Changing a nanobody against a DUF4325 domain-containing protein

The target was a DUF4325 domain-containing protein from Burkholderiales.

Target sequence: MVNIHIKDLVPSASSYADGEVIFKLISEKVAAGEDVVVSFKEIPATPSAFINSAFVRLLEVTSIQNIQQHLKIVDSTKFINDLIKSRLLFASTRH

Starting nanobody, numbered sequentially along the chain: EVQLVESGGGLVQAGGSLRLSCVASGITIINDAMAWYRQPPGNERDWVATILGDLTASADSVKGRFTVSRDNAKNTLYLQMNSLEPEDTATYYCWDSTRRIWGQGTLVTVSS

Folding the sequences together gives this model.
Amino acid sequence: MVNIHIKDLVPSASSYADGEVIFKLISEKVAAGEDVVVSFKEIPATPSAFINSAFVRLLEVTSIQNIQQHLKIVDSTKFINDLIKSRLLFASTRH
Amino acid sequence: EVQLVESGGGLVQAGGSLRLSCVASGITIINDAMAWYRQPPGNERDWVATILGDLTASADSVKGRFTVSRDNAKNTLYLQMNSLEPEDTATYYCWDSTRRIWGQGTLVTVSS
């Protein structure tokens, strides 16, 4: 199990580039079926650009089923959770 | 007294190589996520590479060309830059996660 805190890895959780950092640190692990926990502690809001680059982009390297089984988001607001879920679902249906 | 100081920048011809250094003082960086960012002239600061323990990651634009590493005994972060291209021209900054501080930057200019 891998645990990361977004605040400890990027100066801000506000851009596509910030999300790229997260993606590059977690993508191979999630694709290999390793459990990954990502914490939004001290991050009350984030734009869709960050969510797209960090999490939605995982669909480039693995399935939605694998993401749902192995990626866990914690310490996040309901808004952030809903945003991640909706963006992943939308992207996964656009094969 | 806590600071990050980058060095190793300069003018280099396309296809060339440079190694950047970031020396930390007043903090020990061994347990920190450390990163390189760059700011091209007139543009926003972009992510280049990050190191956390033994894990590294880099942006697609530098994949296969740049390698981040750390020497814990020297409290120093490195960026090895190979196959440099004119679009790599930027001021390169070191960033430390624990203190959330930036270095002053070192300018890299890649000529065609």

All structures and binding outcomes described here were predicted by computation, not observed in experiments.

1. For the L55→M mutant, predicted affinity stayed about level with that of the baseline, the best design so far. In the binder's CDR2, leucine had only grazed target K29, whereas methionine rested against it. The closer contact brought no clear benefit, and leucine stayed.

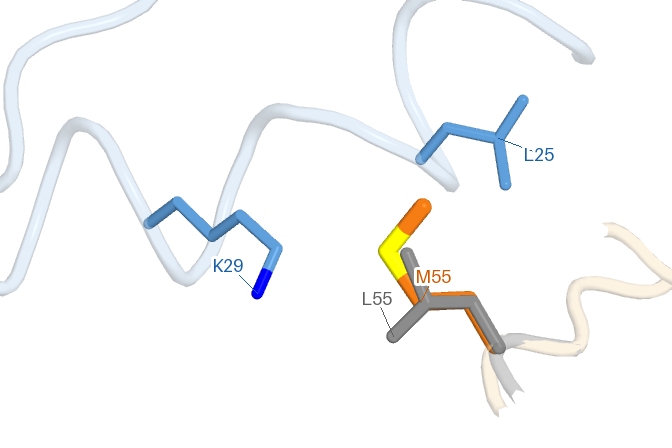
Binder L55→M near target L25 and K29, with the old side chain gray, the new one orange and target residues blue. These views use one predicted model apiece and draw its polar contacts as dashes; only those that persist from model to model count as bonds in the text.

2. The model suggested that T50→L, in CDR2, severely hindered recognition of the target. Threonine had lain at the edge of contact with target V21, and the mutant had no reliable binding arrangement. The larger leucine may not have fitted, and it was discarded.

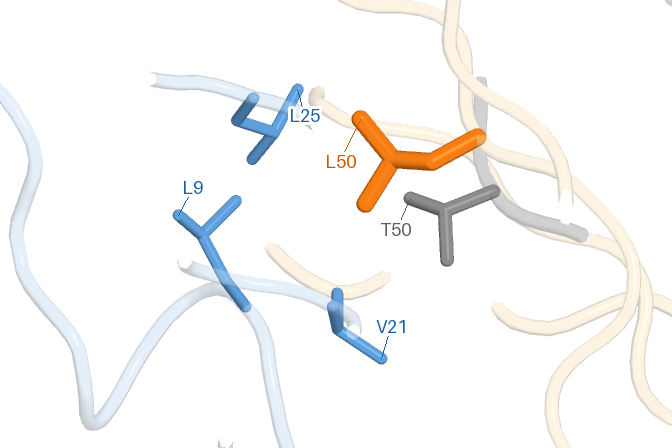
Binder T50→L with target L9, V21 and L25.

3. Predicted affinity after L55→F stood roughly level with the baseline's. Phenylalanine leaned on target L25 instead of brushing K29, while binder A57 lost its contact with L25. One nonpolar contact apparently replaced another, and the change was not kept.

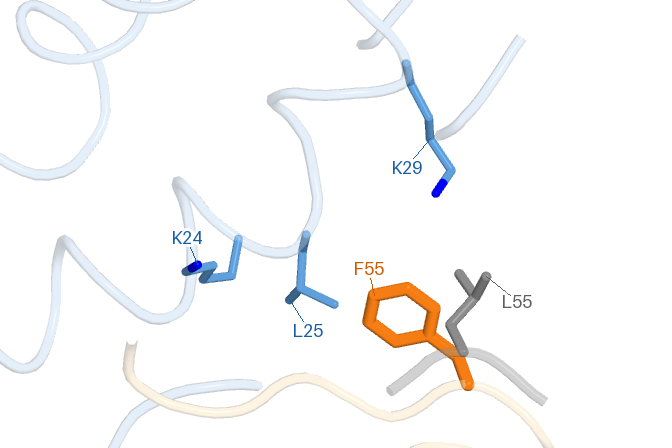
Binder L55→F with target K24, L25 and K29.

4. For the A59→L mutant, computed affinity fell below the baseline's. This CDR2 alanine had skimmed target E20, but leucine found no stable partner. Binder D60 lost its salt bridge to target R57, which may have outweighed a new one between binder K63 and target E28. Alanine was retained.

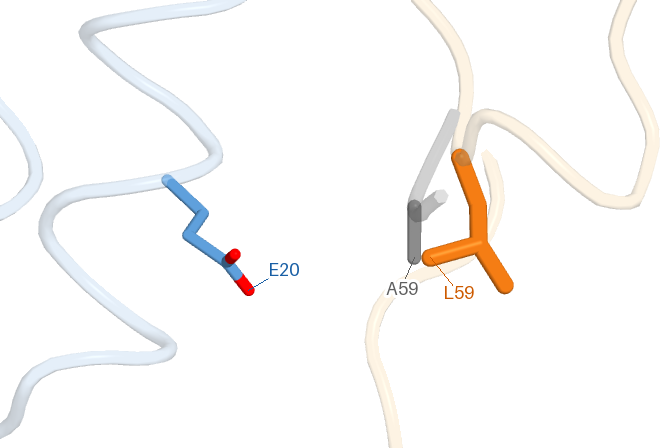
Binder A59→L with target E20.

5. The model suggested that W95→I, in CDR3, enhanced recognition, and this mutant became the baseline. Tryptophan had lain against target L9, V10 and P11, whereas isoleucine made no lasting contact, and binder Y37 also left P11. However, binder T98 gained a backbone-to-backbone hydrogen bond with target D8, so a resettling of the loop may have repaid the losses.

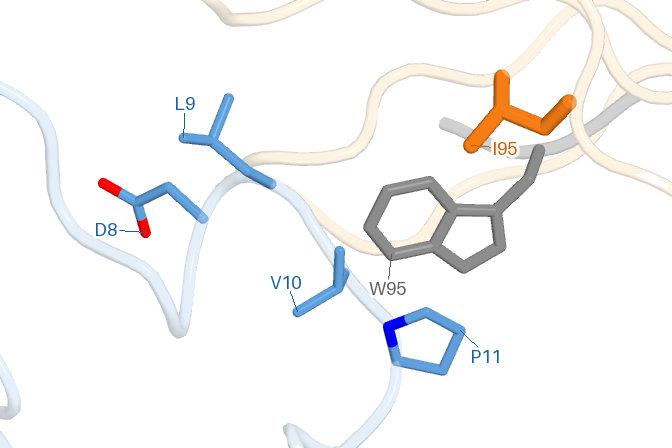
Binder W95→I with target D8, L9, V10 and P11.

6. Expected affinity after S58→N stood about level with the baseline's. Both side chains at this CDR2 position only just reached target K24, which suggested a peripheral role. Serine stayed.

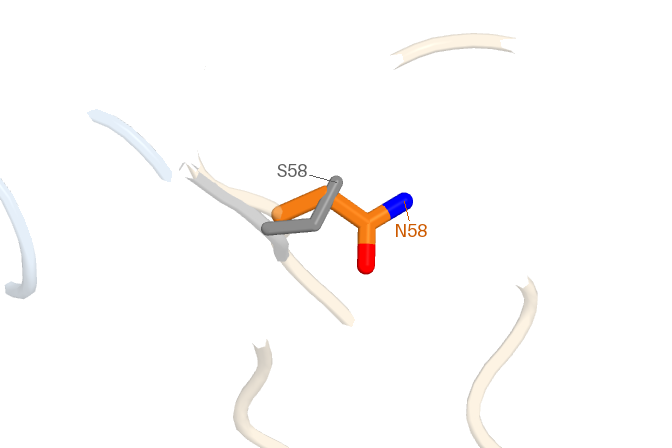
Binder S58→N, with no target residue close enough to be drawn.

7. For the T98→I mutant, predicted affinity dropped relative to the baseline. Isoleucine still touched target D8, but this CDR3 position lost its backbone hydrogen bond to that residue. Threonine, which was retained, may have helped hold the main chain in a suitable shape.

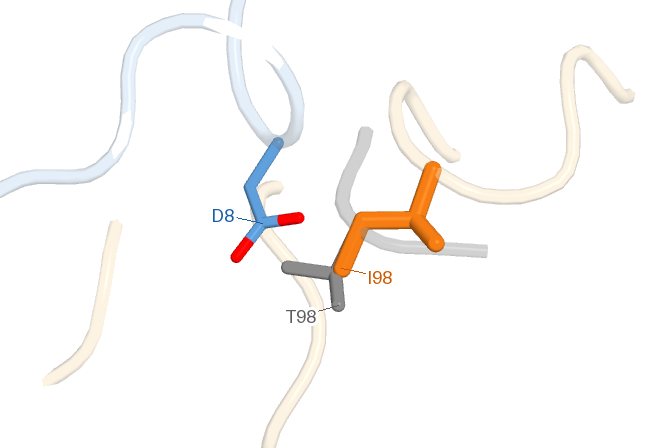
Binder T98→I with target D8.

8. The model indicated that A57→D, in CDR2, greatly hindered recognition. Alanine had nestled against target K24 and L25, and with aspartate no dependable complex emerged. Despite the nearby lysine, burying a charge beside leucine was probably too costly. The change was dropped.

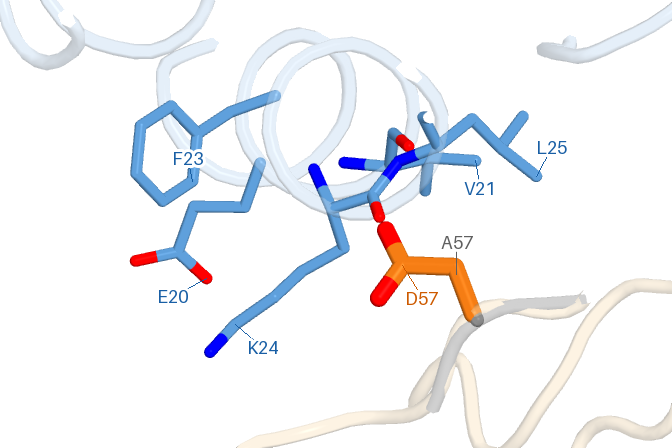
Binder A57→D laid onto the earlier design's pose, with target E20, V21, F23, K24 and L25.

9. Computed affinity after S97→I stood far below the baseline's. This CDR3 serine had sat against target L9, yet the more hydrophobic mutant could not be placed with confidence. A bulky, branched side chain probably crowded the site, and the baseline was unchanged.

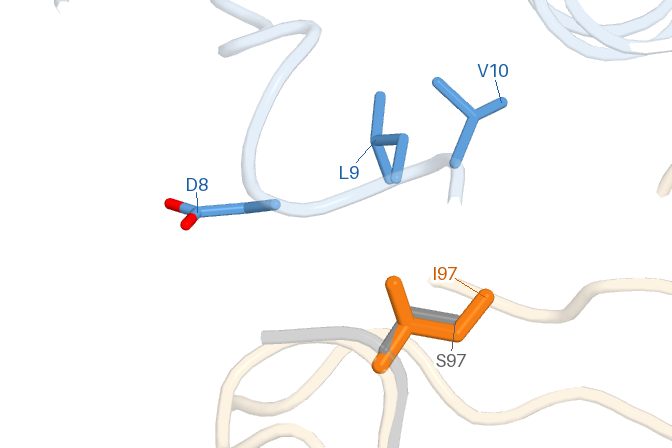
Binder S97→I with target D8, L9 and V10.

10. For the G53→R mutant, predicted affinity rose, making it the new baseline. Glycine in CDR2 had made no stable contact, whereas arginine hydrogen-bonded to the backbone of target N3, in a strand. Binder L55 also moved from target L25 and K29 to V2. Either the new bond or this shift could have helped.

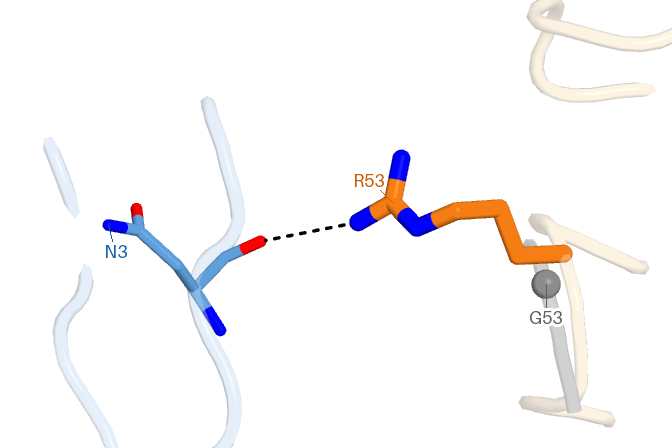
Binder G53→R with target N3.

11. The model suggested that the reversion I95→W strongly hindered recognition. Tryptophan regained target L9, V10 and P11, but the hydrogen bonds from binder R53 to target N3 and from binder T98 to target D8 disappeared. In this setting, accommodating the ring seemed to disturb both loops, so isoleucine stayed.

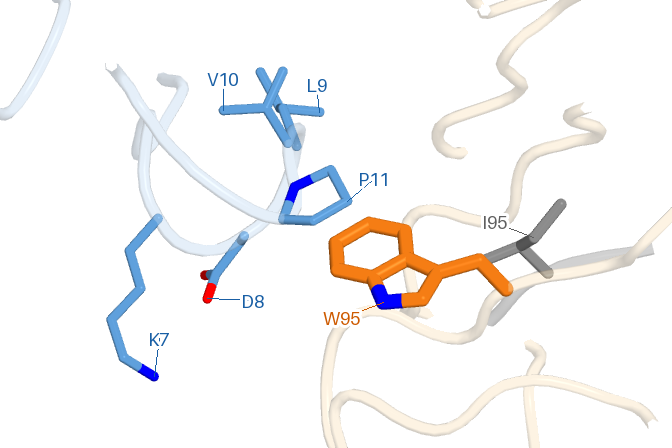
Binder I95→W with target K7, D8, L9, V10 and P11.

12. Modelled affinity after R53→N stood about level with the baseline's. The shorter asparagine lost the bond to target N3, and binder L55 returned from target V2 to L25. That bond alone therefore seemed not to explain the advantage over glycine. Arginine was kept.

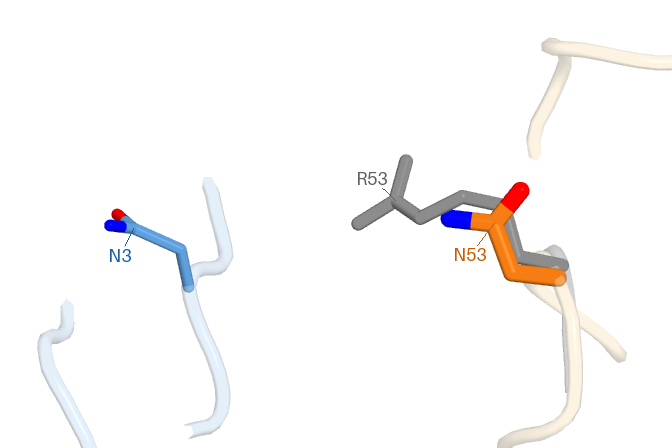
Binder R53→N with target N3.

13. For the S97→G mutant, predicted affinity rose above the baseline's, and the change was carried forward. Glycine gave up serine's contact with target L9 and only brushed K7 and D8. Binder T98 lost its backbone bond to D8, but binder A33 and L55 gained contacts with target D8 and K29, respectively. Removing the side chain may have given CDR3 room or flexibility to settle better.

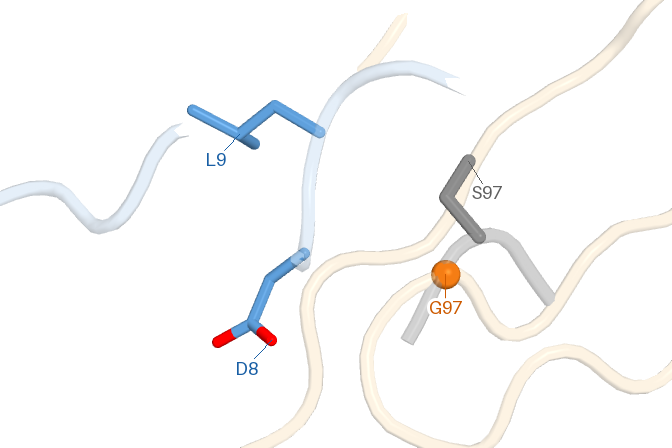
Binder S97→G with target D8 and L9.

14. The model suggested that G97→D sharply impaired recognition. Glycine had lain just within reach of target K7 and D8, while aspartate yielded no trustworthy bound structure. Added bulk, as with isoleucine, or repulsion from D8 could have been responsible. Glycine stayed.

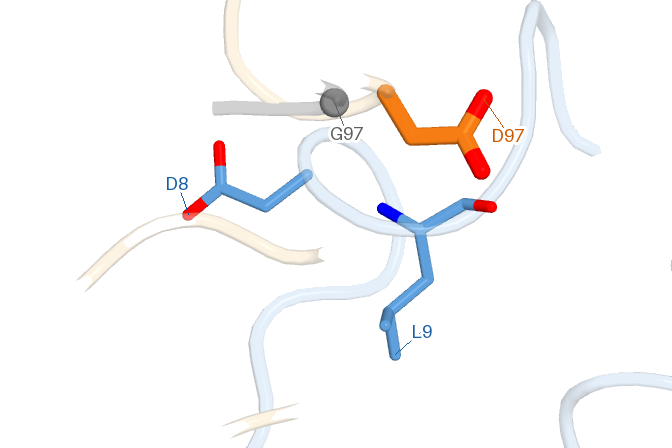
Binder G97→D with target D8 and L9.

15. Predicted affinity after T50→E stood far below the baseline's. Threonine by now rested on target L25, and the mutant found no convincing placement. Since both nonpolar leucine and charged glutamate had fared badly here, size was the likely shared problem. Threonine was retained.

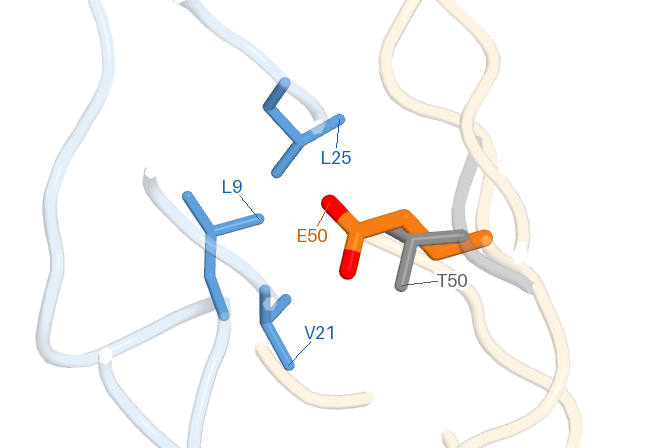
Binder T50→E laid onto the earlier design's pose, with target L9, V21 and L25.

16. For I95→W, now made alongside G97, computed affinity rose, and the mutant became the baseline. Where isoleucine had lacked a stable partner, tryptophan spread across target D8, L9, V10 and P11. Binder Y37 and R100 closed onto P11, R100 bonded to the V10 backbone, and binder R53 kept its bond to target N3. Only S97→G distinguished this mutant from mutant 11, so glycine apparently let the ring fit without disrupting that arrangement.

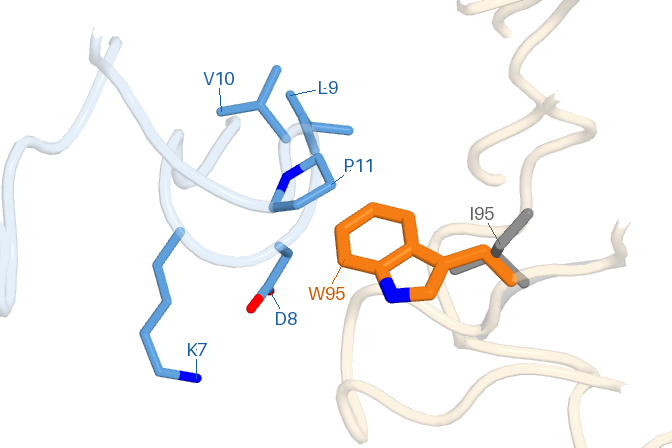
Binder I95→W among target K7, D8, L9, V10 and P11.

Mutant 16 was the best design overall and was predicted to bind far better than the starting nanobody. With W95 restored, its net changes were G53→R and S97→G.

Final sequence: EVQLVESGGGLVQAGGSLRLSCVASGITIINDAMAWYRQPPGNERDWVATILRDLTASADSVKGRFTVSRDNAKNTLYLQMNSLEPEDTATYYCWDGTRRIWGQGTLVTVSS

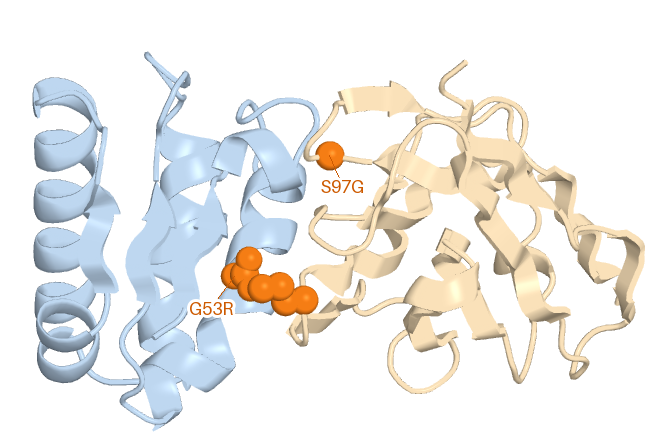
The final complex, with the target pale blue, the binder pale orange and side chains that differ from the start as orange spheres.

The predictions favored a binder that covered the target's K7–P11 segment with aromatic rings and backbone hydrogen bonds. Binder W95, Y37 and W102 gathered around target P11, binder R100 bonded to the backbone of target K7, V10 and P11, and the small A33 of CDR1 met target D8. Tryptophan was preferred to isoleucine at binder position 95 only with glycine at 97, so these positions were best judged together.

Along the target's V21–L25 helical face, the favored design placed aromatic W47 and compact T50 and A57, while its acidic D60 paired with target K24 and R57. At binder position 53, arginine improved on glycine, and polar asparagine did about as well. The changes tried at 55 and 58 mattered little. The predictions disfavored leucine at 59, isoleucine at 98 and, most strongly, larger or acidic side chains at 50, 57 and 97.